# Fitting an antibody to an acidic face of an N-acetyltransferase domain

How does an antibody grip a surface crowded with carboxylates? Charged groups are comfortable in water, so a binder that covers them must offer partners in exchange, while also fitting the nonpolar side chains between them. That is the problem posed by this N-acetyltransferase domain-containing protein from Methanohalophilus.

Target sequence: MELVEILWTEGLDSFDEVYQVRKEVFIGEQDVPEELEIDEIDSIATHITLFDKNRPIATGRLFKKNDTYYIGRVCVLSNSRG

Starting antibody Fv: VH: EVQLQESGAELMKPGASVKISCKATGYTDTSPRMEWIKQRPGHSLEWIGEIFLVSGLKYYNEKVKGKVTFTADASSNTAYMQLSSLTSEDSAVYYCARSLRGKYYWGQGTTLTVSS VL: DIELTQSPATLSVTPGDSVSLSCRASQSVLAMLHWYQQKSHESPRLLIKYASKSLSGIPSRFSGSGSGTDFTLSINSVETEDFGVYFCQQVMGTSKTFGGGTKLDIK

The predicted pose of the binder on its target:
């Protein structure tokens, strides 16, 4: 079992790594470019990013809308899904 | 300490091809991606594109499609950019850059001069 | 492509002045805009990420603001080491375009 570092960030504080995972998974592996799309929610959401050492390997976002919490933009690099 | 070291300056003839390298040193794991930026004398910066070194995913600015080819050697943490059919418009400084854990690193730049 | 228009093209100031540099996008880029400084014969240096996020090691006199189409880099009490060219870059679109730059000259 690999040790995975977990990082919680707000808005765009560490968005470079979020974007890297999204682009590699959604475009490179799944060919689903619309899921890469940055929107206004990214600037207000809480982001989780998982690291294998210094490599970001998974991400997701959490935001609140009309008293309901939503999870989105969840992706995991294919070699890290096992 | 992470550093990006680019290959040395090049003087080339029109019509030739050149390959510029960018080696990342100072860390032990696979580099996620490398970006390339062009700057002609007296002009602004121009984003050329990016390569993801492990997956081989590449994206080019449409304006340079057909001019530029990215490759990489993940085991040596080195990215390459090849420019073909050189013209005087290709004379510029070429930078590599990358983001790692909230920090942004730039190479020192490779000066390419294309002269008839 | 999303076009970025920087103004003014050149700004001459006395050390100690406070200045604002403008960058305007042809369409909304949300907060997906970076600011760089480039001194003569040097690689660009990232100052501000995502409109307003400062990087470690950047003097506190530099700050960024704005969203959508209008962005500002502010330099509070300009120092002689600040002269150079300042570029904005949008990172929203598929091509990550740069503005034309503002040259800051110290009188």
């Amino acid at each position: 079992m690999e040790l995975v570092e977990i990082l919680w960030t707000e808005g765009l504080d560490s968005f470079d790594e979020v974007y890297q995972v999204r682009k590699e998974v959604f475009i490179g592996e799944q060919d689903v470019p619309e899921e890469l799309e940055i929107d206004e929610i990214d600037s207000i959401a809480t982001h989780i990013t998982l690291f294998d050492k210094n490599r970001p390997i998974a991400t997701g976002r959490l935001f609140k809308k009309n008293d309901t919490y939503y999870i989105g933009r969840v992706c995991v690099l294919s070699n890290s899904r096992g | 300490e992470v550093q990006l070291q680019e290959s040395g300056a090049e003087l080339m003839k029109p019509g030739a091809s050149v390959k510029i390298s960018c080696k990342a040193t100072g860390y032990t794991d696979t580099s996620p991606r490398m970006e390339w930026i062009k700057q002609r004398p007296g002009h602004s910066l121009e984003w050329i594109g990016e390569i993801f070194l492990v997956s081989g995913l590449k994206y080019y600015n449409e304006k340079v499609k057909g001019k530029v080819t990215f490759t990489a050697d993940a085991s040596s943490n080195t990215a390459y950019m090849q420019l073909s059919s050189l013209t005087s418009e290709d004379s510029a400084v070429y930078y590599c850059a990358r983001s790692l854990r909230g920090k942004y690193y730039w190479g020192q730049g490779t000066t390419l001069t294309v002269s008839s | 492509d999303i076009e970025l228009t920087q103004s003014p093209a050149t700004l001459s100031v006395t050390p100690g002045d406070s200045v604002s540099l403008s960058c305007r996008a042809s369409q909304s880029v949300l907060a997906m805009l970076h600011w760089y400084q480039q001194k003569s014969h040097e690689s660009p240096r990232l100052l501000i990420k995502y409109a307003s996020k400062s990087l470690s090691g950047i003097p506190s006199r530099f700050s960024g603001s704005g969203s959508g189409t209008d962005f500002t880099l502010s330099i509070n009490s300009v120092e002689t080491e600040d002269f150079g060219v300042y570029f904005c870059q949008q990172v929203m679109g598929t091509s990550k375009t740069f503005g034309g730059g503002t040259k800051l000259d110290i009188k």

All structures and effects here come from comparing computed models of the interface, and none is measured. Residues are numbered sequentially along each chain, without an antibody numbering scheme. Each mutant is compared with the parent sequence, meaning the best design so far.

## The CDR2 loops and their neighbors

What happens when heavy-chain D29->Y is paired with light-chain Y50->N? The mutant is predicted to diminish binding. Light-chain Y50 lies against target L12, F15 and D16 and hydrogen bonds to D16, whereas asparagine makes only a bond to the L12 backbone. Heavy-chain Y29 rests on target K53 and N54 but loses the aspartate's bond to the N54 backbone. Either loss could matter, and the parent sequence stays.

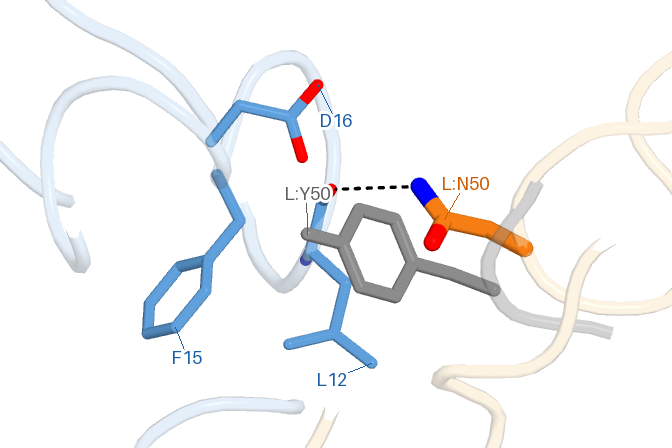
Light-chain Y50->N beside target L12, F15 and D16, with the old side chain gray, the new one orange and target residues blue. Throughout, dashed lines are the polar contacts of just the one model drawn; a bond that most other predictions lack is treated as absent in the text.

How does heavy-chain F52->L/S55->R fare with light-chain A31->Y? Together they are predicted to diminish binding. Heavy-chain L52 still meets target K23 and E24, but R55 gives up serine's hydrogen bond to E24 and forms no salt bridge. Light-chain Y31 gains contact with target L12 and I38, plus bonds to D42 and the D39 backbone. However, light-chain M32 loses target L12 and F15, and Y50 loses L12, so the new ring may gain at its neighbors' expense.

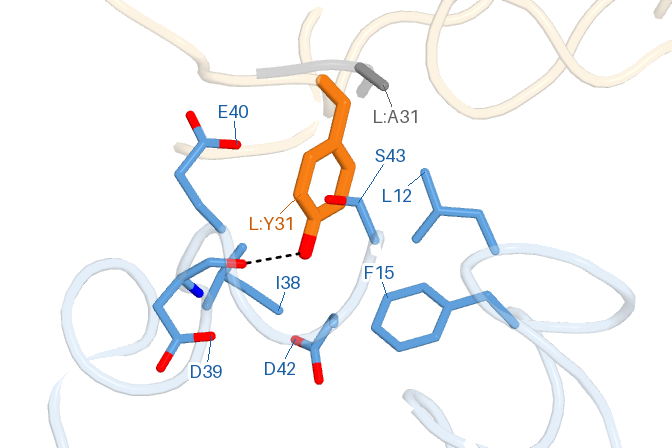
Light-chain A31->Y with target L12, I38, D39 and D42.

What about heavy-chain S55->R/G102->R with light-chain Y50->F? The combination is predicted to diminish binding, and its placement on the target is too uncertain to read contacts from. In the parent sequence, all three positions make hydrogen bonds: S55 to target E24, the G102 backbone to E17, and Y50 to D16. Phenylalanine lacks the hydroxyl, and the arginines may be too bulky despite their complementary charge.

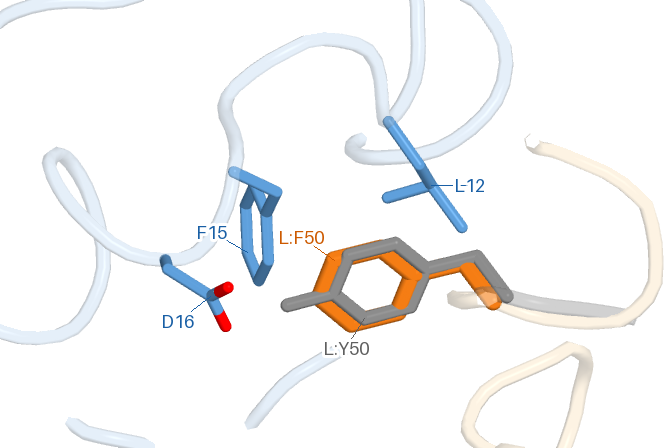
Light-chain Y50->F near target L12, F15 and D16.

## The CDR1 loops and the surrounding contacts

What follows from heavy-chain P32->V and light-chain L30->G? This pair is predicted to diminish binding. Proline rests against target Q20, while valine finds no lasting contact. Leucine covers target I38, D39 and E40, while glycine only grazes E40. Both changes uncover target surface, which plausibly accounts for the result.

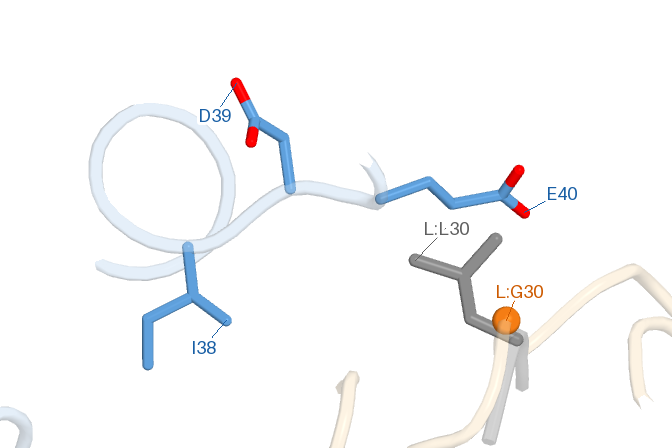
Light-chain L30->G beside target I38, D39 and E40.

How do two arginines, heavy-chain D29->R and light-chain Y50->R, suit this site? They are predicted to diminish binding sharply, and the complex cannot be modelled reliably. In the parent sequence, D29 bonds to the target N54 backbone and Y50 covers L12 and F15 alongside D16. Arginine could in principle pair with D16, but it may be a poor substitute for a ring on that nonpolar patch.

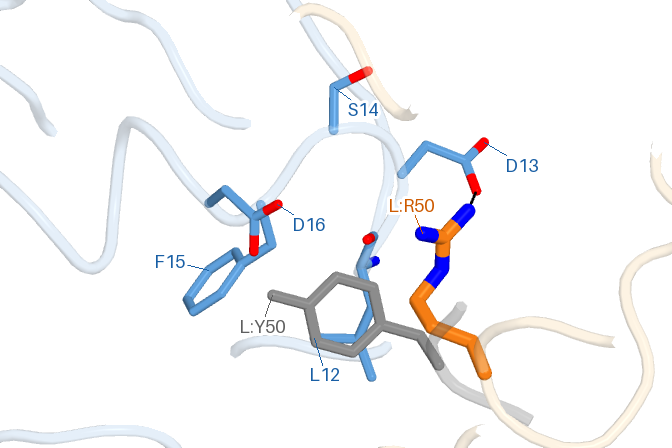
Light-chain Y50->R beside the target stretch from L12 to D16.

And heavy-chain D29->S with light-chain L30->R? Here too the changes are predicted to diminish binding. Serine loses the bond to the target N54 backbone, although heavy-chain Y27 gains contact with N54. Light-chain R30 lies along target D39 and E40 and bonds to the I38 backbone, yet forms no salt bridge. Placing a positive charge near acids does not ensure that they pair.

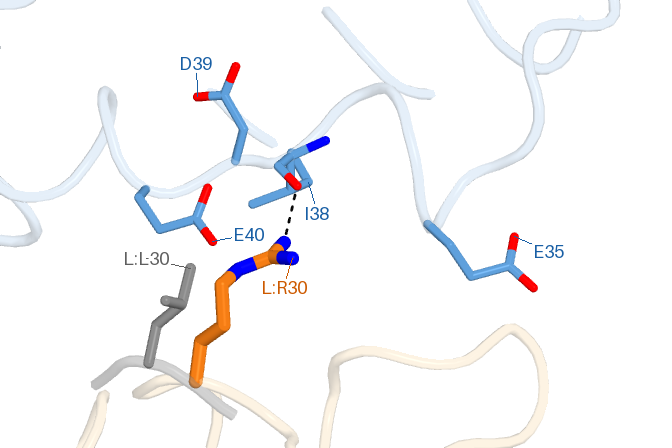
Light-chain L30->R with target I38, D39 and E40.

What do two valines do, in heavy-chain F52->V and light-chain M32->V? They are predicted to diminish binding, leaving no dependable arrangement to inspect. In the parent sequence, F52 lies over target K23 and E24, and M32 reaches L12, F15 and I38. Valine remains nonpolar but is short and branches close to the backbone, so it may lack the necessary reach.

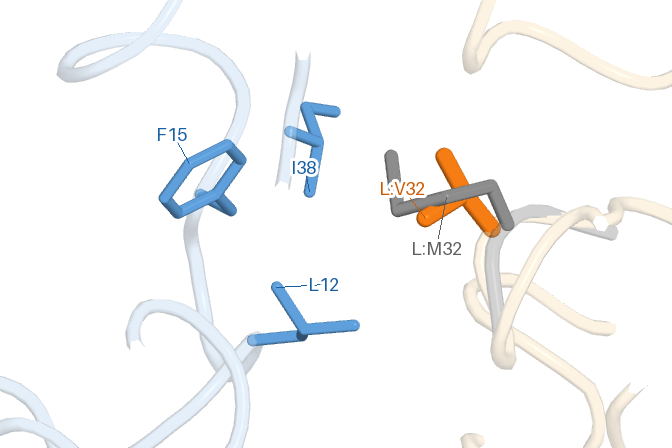
Light-chain M32->V near target L12, F15 and I38.

Now take heavy-chain F52->I/Y59->H with light-chain L30->F: how does it compare? This mutant is predicted to diminish binding. Heavy-chain I52 keeps target E24 but loses K23, and H59 loses tyrosine's faint contact with that same lysine. Light-chain F30 retains target D39 and E40 but not I38. The larger ring buys no extra coverage, and the thinner contact around K23 may also count.

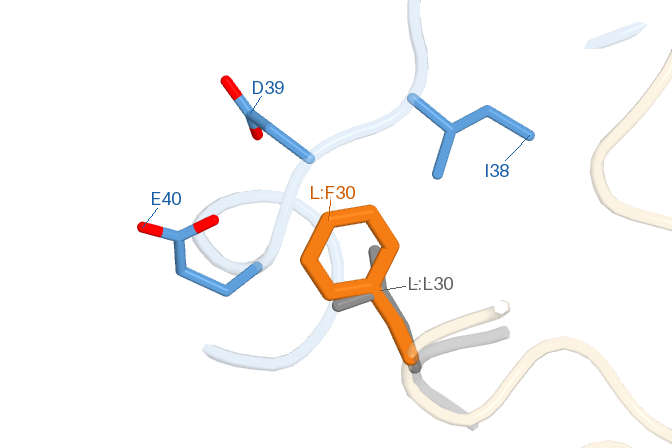
Light-chain L30->F beside target I38, D39 and E40.

What is the effect of heavy-chain D29->P with light-chain K49->F/Y50->H? The three are predicted to diminish binding greatly, and the antibody's position becomes uncertain. Light-chain K49, a framework residue, forms a salt bridge with target D16 that phenylalanine cannot make. Histidine alters the neighboring ring, and proline constrains the heavy-chain loop beside target N54. Disturbing both partners of D16 is one plausible cause.

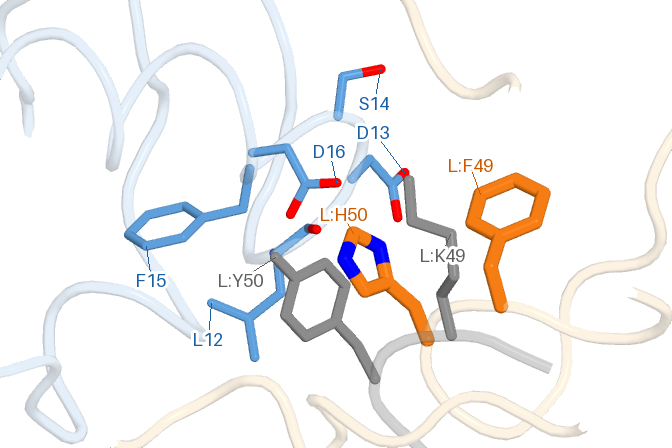
Light-chain K49->F/Y50->H beside target L12, F15 and D16.

## The CDR3 loops and the target's helical face

Where does heavy-chain L57->Q/S99->W with light-chain A31->E lead? It is predicted to boost binding and becomes the parent sequence. Heavy-chain Q57 keeps leucine's contacts with target E24 and G28 and adds a hydrogen bond to the E24 backbone, while nearby Y59 gains one to the G28 backbone. Heavy-chain W99 lies against target D16 without serine's hydrogen bond, and light-chain E31 meets L12 more fully than alanine did.

There are costs: heavy-chain R101 loses its backbone bond to target E17, and light-chain Y50 now bonds to the backbone of D16 instead of its side chain. The added contacts apparently outweigh these, though no single change can be credited.

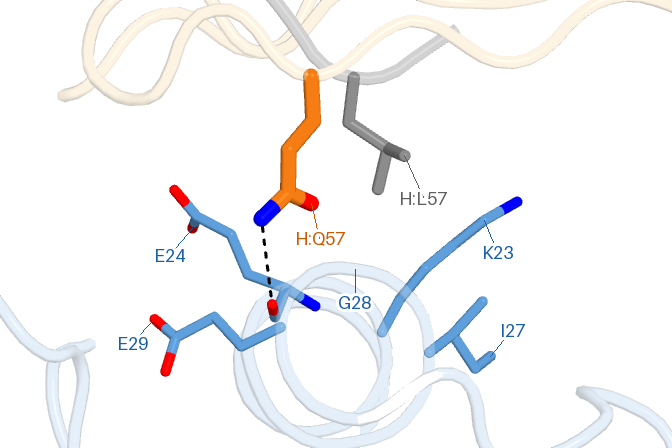
Heavy-chain L57->Q with target K23, E24, I27 and G28.

With those changes in place, what does heavy-chain R101->M with light-chain T94->K do? It is predicted to diminish binding by a wide margin. R101 forms a salt bridge with target E5, lies against F51 and N54, and hydrogen bonds to N54. Methionine keeps only a touch on N54. Light-chain K94 loses threonine's contact with target E34, and heavy-chain S31 and R33 lose target R55 and Q20, respectively. Arginine's combination of length and charge is probably hard to replace here.

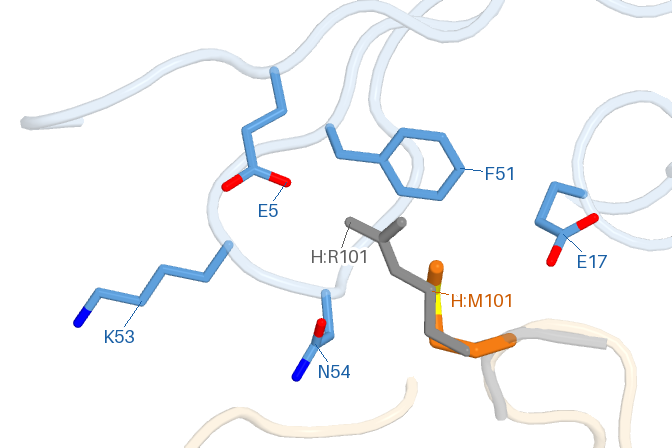
Heavy-chain R101->M among target E5, F51, K53 and N54.

How about heavy-chain Y27->Q/S55->G with light-chain Y50->E? This set is predicted to diminish binding steeply, with no trustworthy model of the complex. The parent sequence uses Y27 against target N54, S55 to bond to E24, and Y50 to cover L12 and F15. Glycine has no hydroxyl to offer, and glutamate may be repelled by target D13 and D16.

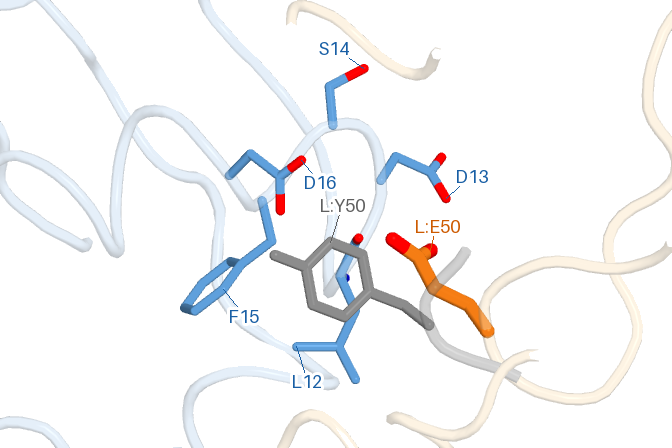
Light-chain Y50->E near target L12, D13, F15 and D16.

What comes of heavy-chain Y59->R with light-chain L30->Y? The pair is predicted to diminish binding, and the antibody docks differently. Heavy-chain Y59 lies on target K23 and I27 and bonds to the G28 backbone, whereas R59 ends up at F51. Light-chain position 30 moves from target D39 and E40 to K23, E24 and I27. These contacts reflect a relocated antibody and say little about local fit.

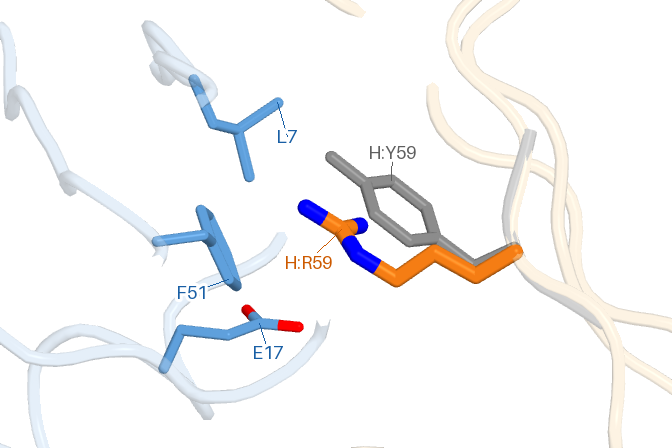
Heavy-chain Y59->R near target L7, E17 and F51, with the old binder laid onto the new pose.

What if heavy-chain L100->N accompanies light-chain Y50->D? The changes are predicted to diminish binding severely, and no convincing placement emerges. Leucine's contact with target N54 and tyrosine's cover over L12 and F15 are both entrusted to short polar groups. Aspartate probably suits this patch poorly, since it brings little nonpolar surface and another negative charge near target D16.

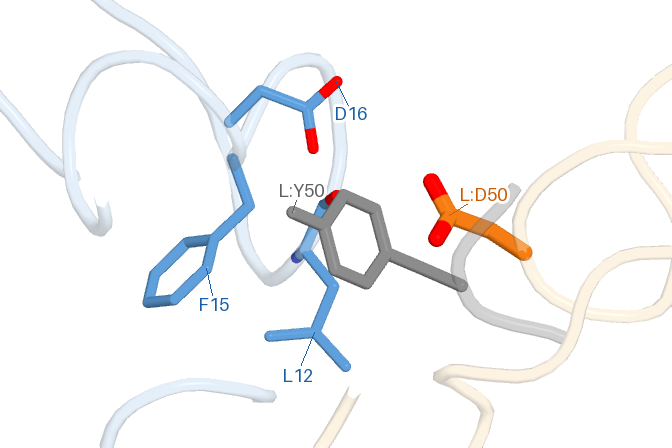
Light-chain Y50->D beside target L12, F15 and D16.

How does the interface respond to heavy-chain Y59->H/G102->D? This mutant is predicted to diminish binding strongly, and the antibody shifts. Histidine only brushes target K23, losing I27 and the bond to G28. D102 loses glycine's backbone bond to target E17, while heavy-chain S31 and R33 lose target R55 and Q20. Since the arginine mutant at 102 also fared poorly, room for a side chain may matter more than its charge.

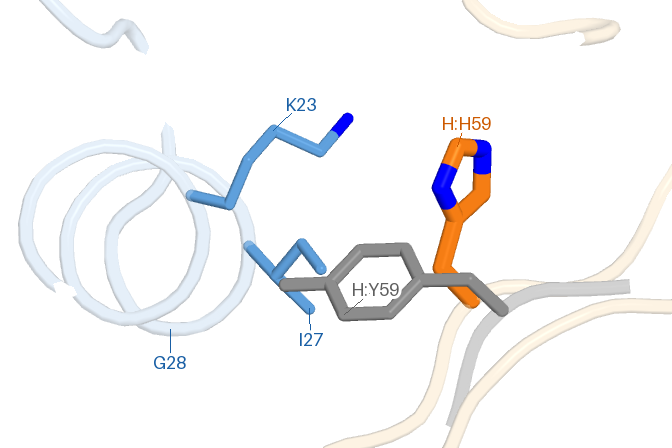
Heavy-chain Y59->H with target K23, I27 and G28.

## Heavy-chain CDR1 beside target Q20 and R55

What happens with the adjacent heavy-chain changes S31->G/P32->N? They are predicted to boost binding and are carried forward. Glycine gives up serine's hydrogen bond to target R55, but N32 meets Q20, which proline no longer touches steadily in this parent sequence. Heavy-chain R33 gains a hydrogen bond to Q20, and F52 gains contact with it. Light-chain K49 adds a bond to the target D13 backbone, while Y50 loses some contact with D16. A more flexible loop may let the heavy chain settle around Q20.

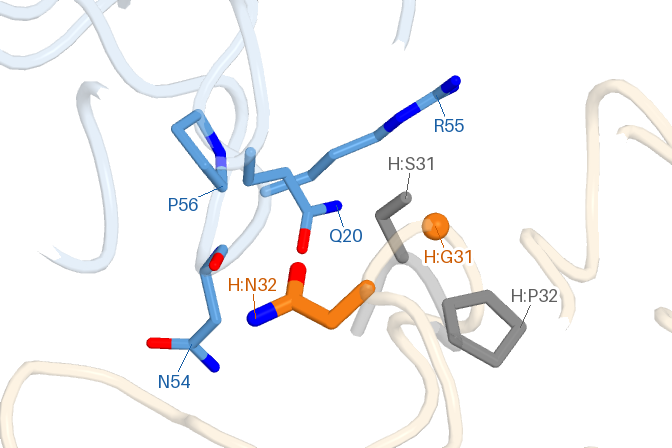
Heavy-chain S31->G/P32->N near target Q20, N54 and R55.

## What this target wants from a binder

The best design combines heavy-chain S31->G/P32->N/L57->Q/S99->W with light-chain A31->E. It is predicted to boost binding greatly over the start, with moderate confidence in the modelled interface.

Final sequence: VH: EVQLQESGAELMKPGASVKISCKATGYTDTGNRMEWIKQRPGHSLEWIGEIFLVSGQKYYNEKVKGKVTFTADASSNTAYMQLSSLTSEDSAVYYCARWLRGKYYWGQGTTLTVSS VL: DIELTQSPATLSVTPGDSVSLSCRASQSVLEMLHWYQQKSHESPRLLIKYASKSLSGIPSRFSGSGSGTDFTLSINSVETEDFGVYFCQQVMGTSKTFGGGTKLDIK

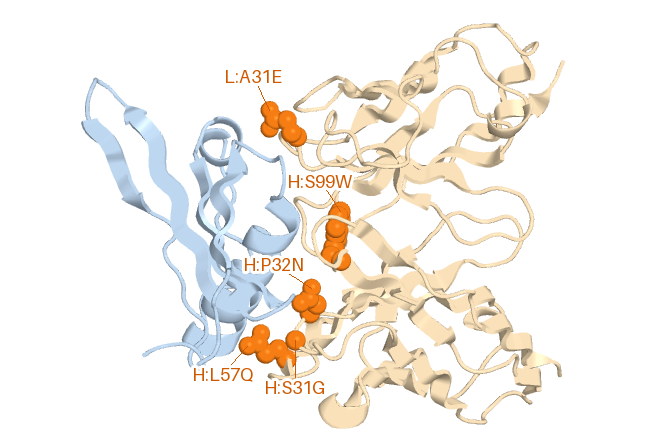
The whole final complex, with the target pale blue, the binder pale orange and side chains that differ from the start as orange spheres.

Every mutant carries several changes, so individual preferences remain inferences. On the light chain, the predictions favor Y50 and M32 covering the target's L12, F15 and I38 patch, with leucine at 30 along D39 and E40. All mutants replacing Y50 fare worse. Light-chain K49 and K53 supply salt bridges to target D16 and D13.

On the heavy chain, they favor R101 reaching target E5, F51 and N54, with glycine at 102 beside E17 and aspartate at 29 bonding to the N54 backbone. Along the target's helix, they favor aromatic F52 and Y59 around K23, E50 pairing with that lysine, and neutral hydrogen bonders S55 and Q57 at E24. G31 and N32 accompany closer contact with target Q20, and W99 fits against D16.

The predictions argue against shrinking the nonpolar contacts, placing acids at light-chain 50 or heavy-chain 102, and adding arginine simply because the target is acidic. They favor charges that reach a specific partner, supported by close nonpolar fit and hydrogen bonds to the target's backbone.